Target, a ribosome hibernation promoting factor from Alphaproteobacteria: MHLSVKGKQLDVGDALRTHVDESLTAIVGKYFGRPIEANVVFSREAHLFKADISVHVGRNILLQSNAEASEPYPAFDTAADKIAKRLRRYKRRLKDHHKGGDNGVDGAVAFETLPATNYILEAEPEDAHMDGHDEDTHDAVPASSGAGQDDSNQHVVIAEMTTAIDTLTVSEAVMRLDLAELPALMFRNRAHGGLNMIYRRQDGNVGWIDPAGSQGAGA

Starting binder, a nanobody: QVQLVETGGGLVQPGGSLRLSCTASGFDFEYFYMNWVRQAPGKGLEWLSGIDGETGRTYYVDSVKGRFTISRDNAKNTLYLQMNSLQPDDTAVYFCARFYSPGNIISIEQSYWGQGTQVTVSS

A model of the two together, with the target as the first chain:
Amino acid sequence: MHLSVKGKQLDVGDALRTHVDESLTAIVGKYFGRPIEANVVFSREAHLFKADISVHVGRNILLQSNAEASEPYPAFDTAADKIAKRLRRYKRRLKDHHKGGDNGVDGAVAFETLPATNYILEAEPEDAHMDGHDEDTHDAVPASSGAGQDDSNQHVVIAEMTTAIDTLTVSEAVMRLDLAELPALMFRNRAHGGLNMIYRRQDGNVGWIDPAGSQGAGA
Amino acid sequence: QVQLVETGGGLVQPGGSLRLSCTASGFDFEYFYMNWVRQAPGKGLEWLSGIDGETGRTYYVDSVKGRFTISRDNAKNTLYLQMNSLQPDDTAVYFCARFYSPGNIISIEQSYWGQGTQVTVSS
Repeated sequence: MHLSVKGKQLDVGDALRTHVDESLTAIVGKYFGRPIEANVVFSREAHLFKADISVHVGRNILLQSNAEASEPYPAFDTAADKIAKRLRRYKRRLKDHHKGGDNGVDGAVAFETLPATNYILEAEPEDAHMDGHDEDTHDAVPASSGAGQDDSNQHVVIAEMTTAIDTLTVSEAVMRLDLAELPALMFRNRAHGGLNMIYRRQDGNVGWIDPAGSQGAGA
Repeated sequence: QVQLVETGGGLVQPGGSLRLSCTASGFDFEYFYMNWVRQAPGKGLEWLSGIDGETGRTYYVDSVKGRFTISRDNAKNTLYLQMNSLQPDDTAVYFCARFYSPGNIISIEQSYWGQGTQVTVSS
């Protein structure tokens, strides 16, 4: 396991690094043969220390948690315990995923990972825009069409990236949402190949949007 | 500690070619998607291409398909970008990146980036 332990504006000693390594190896090694990479960041949050944990197990499993405490060791131990509890909750589902082992030969049509464009849009500045006034109109010679058209209404794209949309069952998607503490997850539903979204509701339940469900209802 | 180091940038005439290299260290390179991203002057980040470490499957943004070829050598921990038919609008700083993307969401600040290598296409 490659382990990275970093401090934001604080030093991380060898004893803490060893504690982190031993703890994560024990917790994750109980469920997976070998985690590939772990990253732990210690930072200060006002009067508290925060520990952020991220563990990669192959390409498909991400474990994430964080916690705050008055000392770095308890902050880490609390965050690590959250990971341990989630792995225990999903123990059976993690074992079934391993039994399936050869992803894409489960019987029916195997759908491939979909690449998708991920745009980051610049937030509107509160004070940068004069509102309600047309004196900056450039109508002395109106642009007759072509390149001079009204681009002032377009959002500014500050990043154009790509992401991967995996093919999952709803059960697998919920597990991934929980294990990595994601706010939302888009996935391709293994049953029908359509795009689905799940998300964490404010009440703690998981919302699920399935466009294919509405298409099949009328028959 | 994760390090990514790009080389191979430079000045080239329109229609020319360059090959970029990115040497990786501090992680198990073969297990990770690797990416090329560019930033033109005064513009945002633009993802160009990615390659799966385990399957070798490649992906491209449409604007570079057929002109750019991503490849990797896992034994040498090196990522490559062959760029052909370069045009002036390909002028940018080119970055090698390993993304941190929990679920479908890319975190630019938690991703690993090289220092970048300048490519300038000018007649």

The site consists mostly of target strands, including those carrying Glu37, Gln64 and Met161. The binder's framework residues Leu45 and Trp47 pair backbone to backbone with the target strand around Glu160. Numbering is sequential along each chain. Every structure and outcome here is computed, and nothing is measured.

## Candidate 1

Problem: What does N104S do in CDR3?

Solution: The modelled interface deteriorates sharply. Binder Asn104 hydrogen-bonds through its backbone to target Asn118 and Thr163, and through its side chain to the backbone of target Ala164 and Met186. Serine may be too short to keep that network, though this candidate cannot be placed reliably.

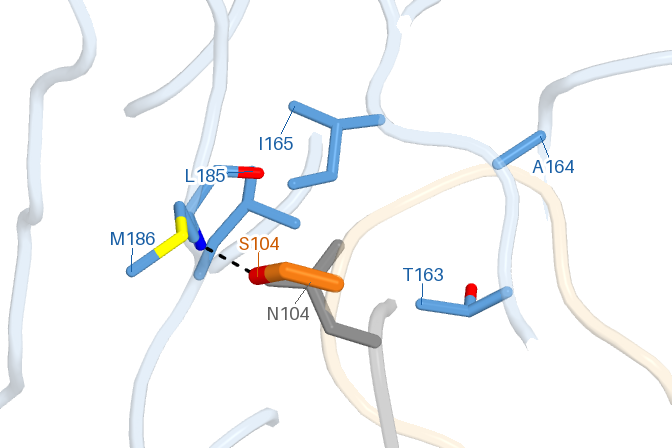
N104S near target Thr163, Ala164 and Met186, with the old side chain gray, the new one orange and target residues blue. Dashes in these pictures mark polar contacts in a single prediction; a bond that most other predictions lack is treated as absent in the text.

## Candidate 2

Problem: How does Y33F+I106F, in CDR1 and CDR3, fare?

Solution: It scores far below the parent sequence and yields no trustworthy pose. Binder Tyr33 has no steady target contact, while Ile106 rests against target Met161. A ring at 106 may crowd that spot, but either mutation could be responsible.

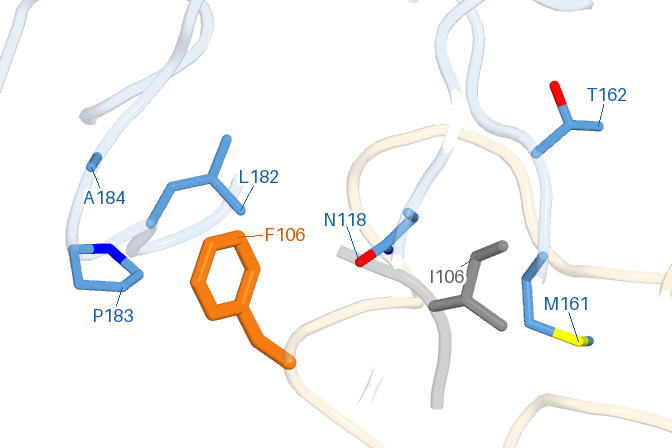
I106F laid onto the earlier pose, near target Asn118, Met161 and Pro183.

## Candidate 3

Problem: What follows from E54D+I106V, which shortens side chains in CDR2 and CDR3?

Solution: The modelled interface improves, and this becomes the parent sequence. Binder Val106 keeps the contact with target Met161 and adds Asn118, while position 54 has no lasting contact either way. That points to valine, without isolating it.

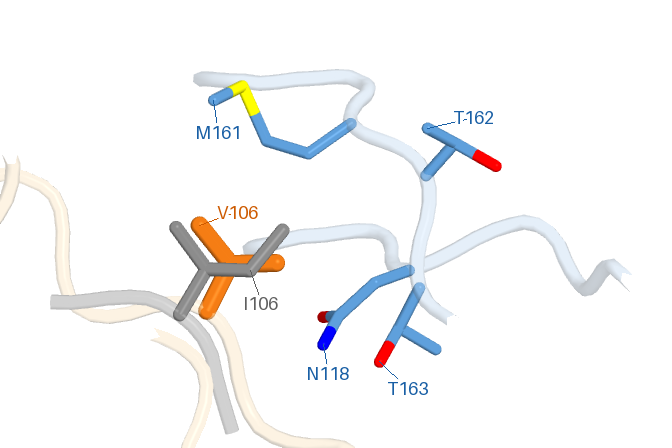
I106V beside target Asn118 and Met161.

## Candidate 4

Problem: How does CDR3 take P102Y?

Solution: The candidate scores above the parent sequence and replaces it. Proline and tyrosine both lie against target Leu182. Binder Tyr100 gains a hydrogen bond to target Ser54, but other contacts lapse, including binder Val106 with target Met161, so the contacts leave the gain unexplained.

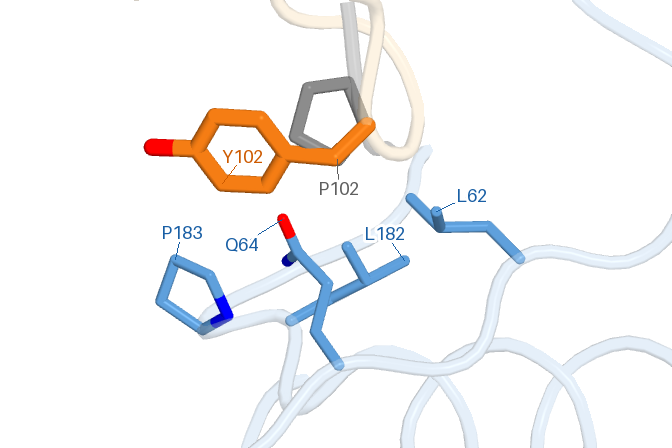
P102Y among target Leu62, Gln64 and Leu182.

## Candidate 5

Problem: What if D28N+Y100E removes a charge from CDR1 and adds one to CDR3?

Solution: The modelled interface holds level, and the parent sequence stays. Binder Asn28 keeps the hydrogen bond to target His2. Glutamate at 100 trades bonds to target Ser54 and Gln64 for one to His56, and sits near the like-charged Glu37. New packing by binder Phe32 may offset the costs.

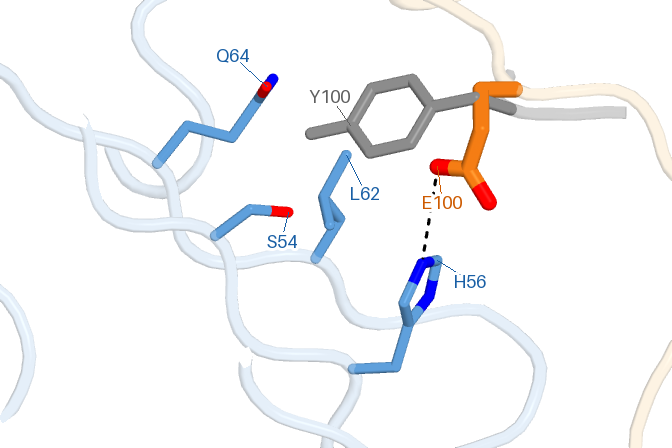
Y100E with target Ser54, His56 and Gln64.

## Candidate 6

Problem: Where does D54E+F99I, in CDR2 and CDR3, land?

Solution: It scores above the parent sequence and is carried forward. Both acids at 54 form a salt bridge with target Arg59 in these models, and isoleucine at 99 meets target Met161 as phenylalanine does. Nearby, binder Tyr102 leaves target Leu182 to hydrogen-bond with His56. The smaller residue at 99 may let the loop resettle, though it is not tested alone.

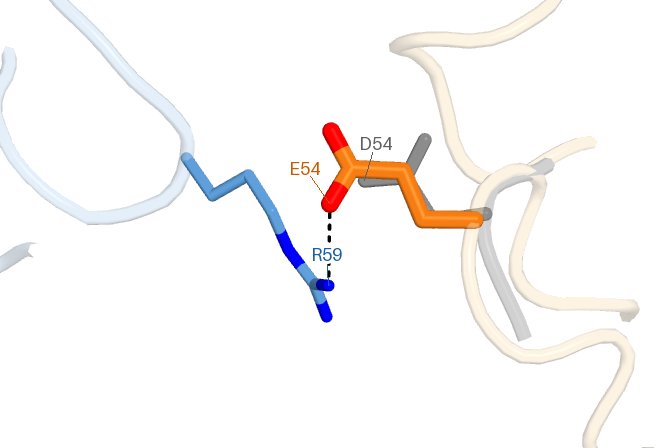
D54E next to target Arg59.

## Candidate 7

Problem: What is the effect of S101T+N104P in CDR3?

Solution: The modelled interface deteriorates. Binder position 101 only grazes the target with either residue. Proline at 104 keeps a backbone bond to target Thr163 but loses the bonds to Asn118, Ala164 and Met186. Together with the serine result, this suggests that asparagine's amide matters.

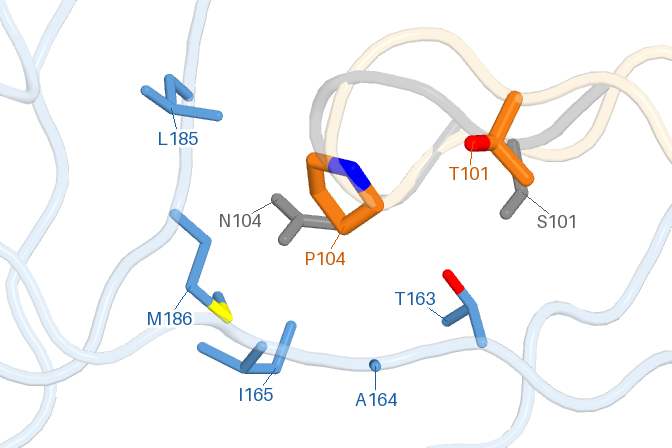
S101T+N104P near target Thr163, Ala164 and Met186.

## Candidate 8

Problem: How does the CDR3 pair I105G+V106I compare?

Solution: It roughly ties with the parent sequence, which is retained. Glycine at 105 gives up packing against target Pro183. Isoleucine at 106 keeps target Met161 and exchanges Asn118 for Ile120, a hydrophobic contact that may compensate.

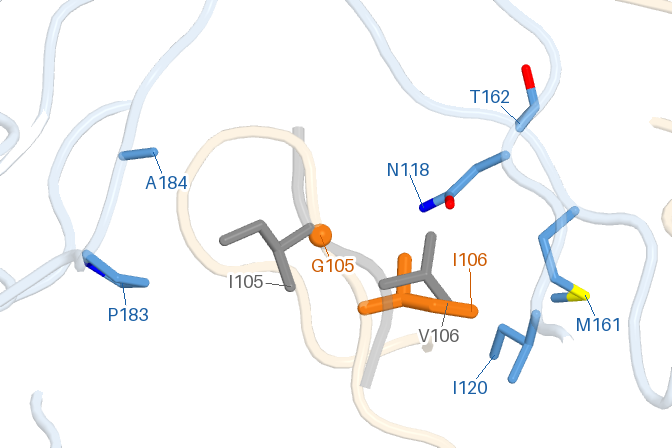
I105G+V106I with target Asn118, Ile120, Met161 and Pro183.

## Candidate 9

Problem: What comes of E54D+Y102F, in CDR2 and CDR3?

Solution: Little changes overall, and neither mutation is kept. Binder position 54 loses its salt bridge to target Arg59. Lacking a hydroxyl, binder Phe102 cannot form the bond to target His56 and lies against Leu182 and Pro183 instead. Neither polar contact appears essential.

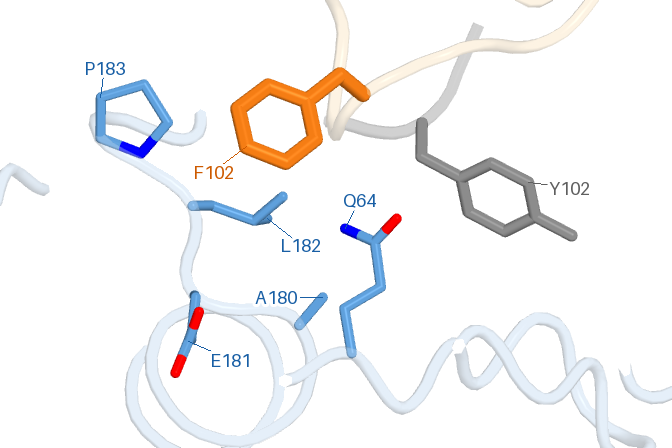
Y102F near target Leu182 and Pro183, with the old binder laid onto the new pose.

## Candidate 10

Problem: What happens when Y100F+Y102F removes two hydroxyls from CDR3?

Solution: The candidate scores level with the parent sequence and is set aside. Hydrogen bonds to target Gln64 and His56 disappear, yet the rings still contact both, along with Leu62 and Leu182. Packing seems sufficient here.

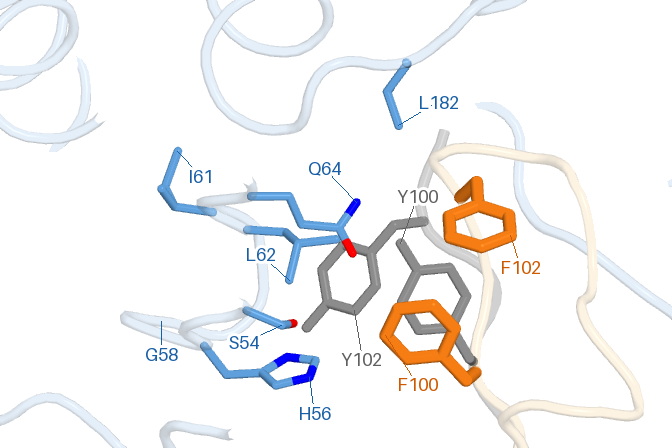
Y100F+Y102F among target His56, Leu62, Gln64 and Leu182.

## Candidate 11

Problem: And Y100F on its own?

Solution: The result is about even, so tyrosine stays. Binder Phe100 remains against target Leu62 but loses both packing and a hydrogen bond with Gln64, which implies that this hydroxyl contributes little.

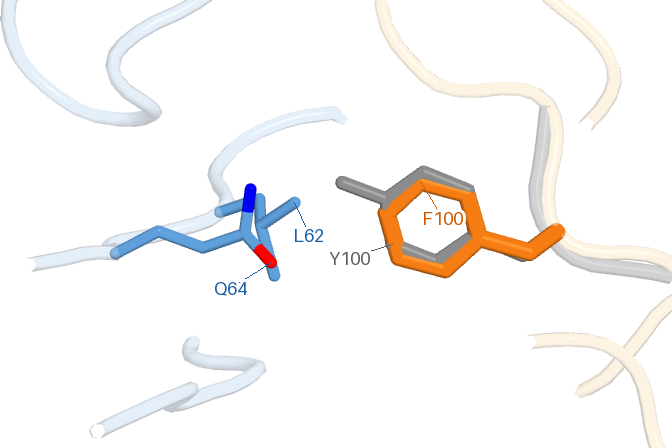
Y100F beside target Leu62 and Gln64.

## Candidate 12

Problem: How does F32L+Y102H, in CDR1 and CDR3, perform?

Solution: It scores below the parent sequence. The pose shifts, and binder position 32 moves from target Ile36 to Glu37. Histidine at 102 contacts target Gln64 and Leu182 in place of His56 and Leu62, while binder Tyr100 loses packing. Smaller side chains may support the original pose less well, but their effects cannot be separated.

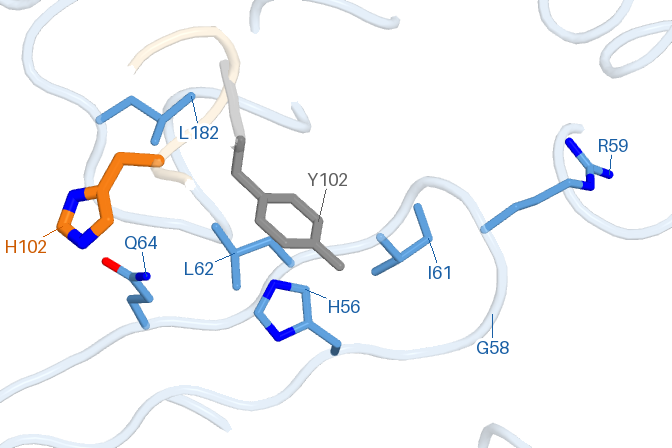
Y102H with target His56, Leu62, Gln64 and Leu182.

## Candidate 13

Problem: What does R98L+I105L bring to CDR3?

Solution: The modelled interface deteriorates. Leucine at 98 cannot form arginine's salt bridge with target Glu37, and binder position 105 loses target Pro183. The pose shifts, and binder Tyr100 parts from target Gln64. The lost charge pair is the likelier cause, since an earlier candidate tolerates glycine at 105.

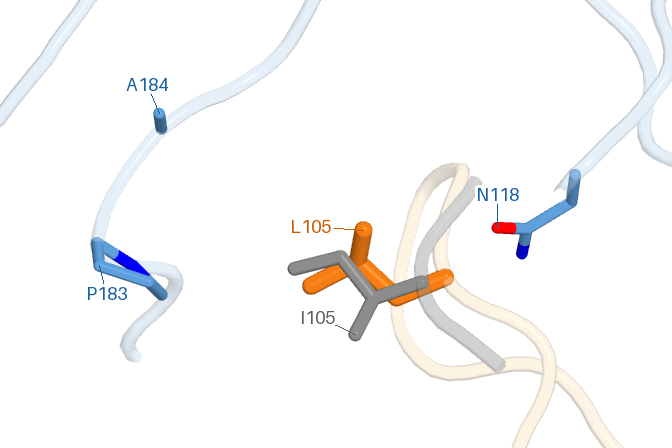
I105L near target Asn118, Pro183 and Ala184.

## Candidate 14

Problem: What difference does G26D make in CDR1?

Solution: Next to none, and the parent sequence stands. A glancing contact with target His2 becomes a hydrogen bond from the binder's backbone, and binder Phe32 gains target His56, apparently with little net benefit.

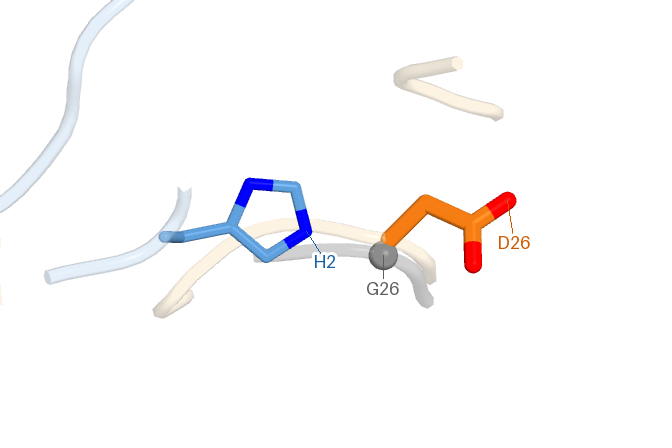
G26D beside target His2.

## The resulting design

The best design is candidate 6, which carries F99I+P102Y+I106V and scores far above the start: QVQLVETGGGLVQPGGSLRLSCTASGFDFEYFYMNWVRQAPGKGLEWLSGIDGETGRTYYVDSVKGRFTISRDNAKNTLYLQMNSLQPDDTAVYFCARIYSYGNIVSIEQSYWGQGTQVTVSS

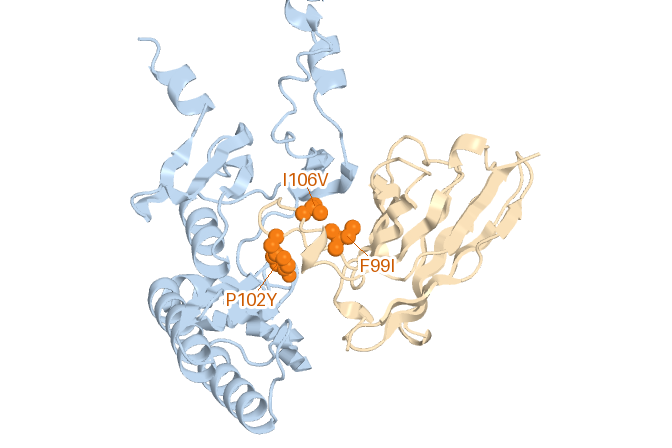
The whole complex, with the target pale blue, the binder pale orange and the side chains of F99I+P102Y+I106V as orange spheres.

The predictions favor a binder whose framework pairs with the target strand around Glu160 while its CDR3 supplies most side-chain contacts. Binder Asn104, bonded to the target backbone, is the clearest requirement, and Arg98 opposite target Glu37 is probably another. Aliphatic residues at binder positions 99, 106 and 108 suit target Met161. Large aromatic rings suit binder positions 32 and 102, while position 100 is more permissive, and the hydroxyls at 100 and 102 appear optional.

The predictions argue against serine at binder position 104. On the weaker evidence of paired mutations, they also disfavor proline there, phenylalanine at 106, loss of the charge at 98, and smaller residues at 32 and 102 together.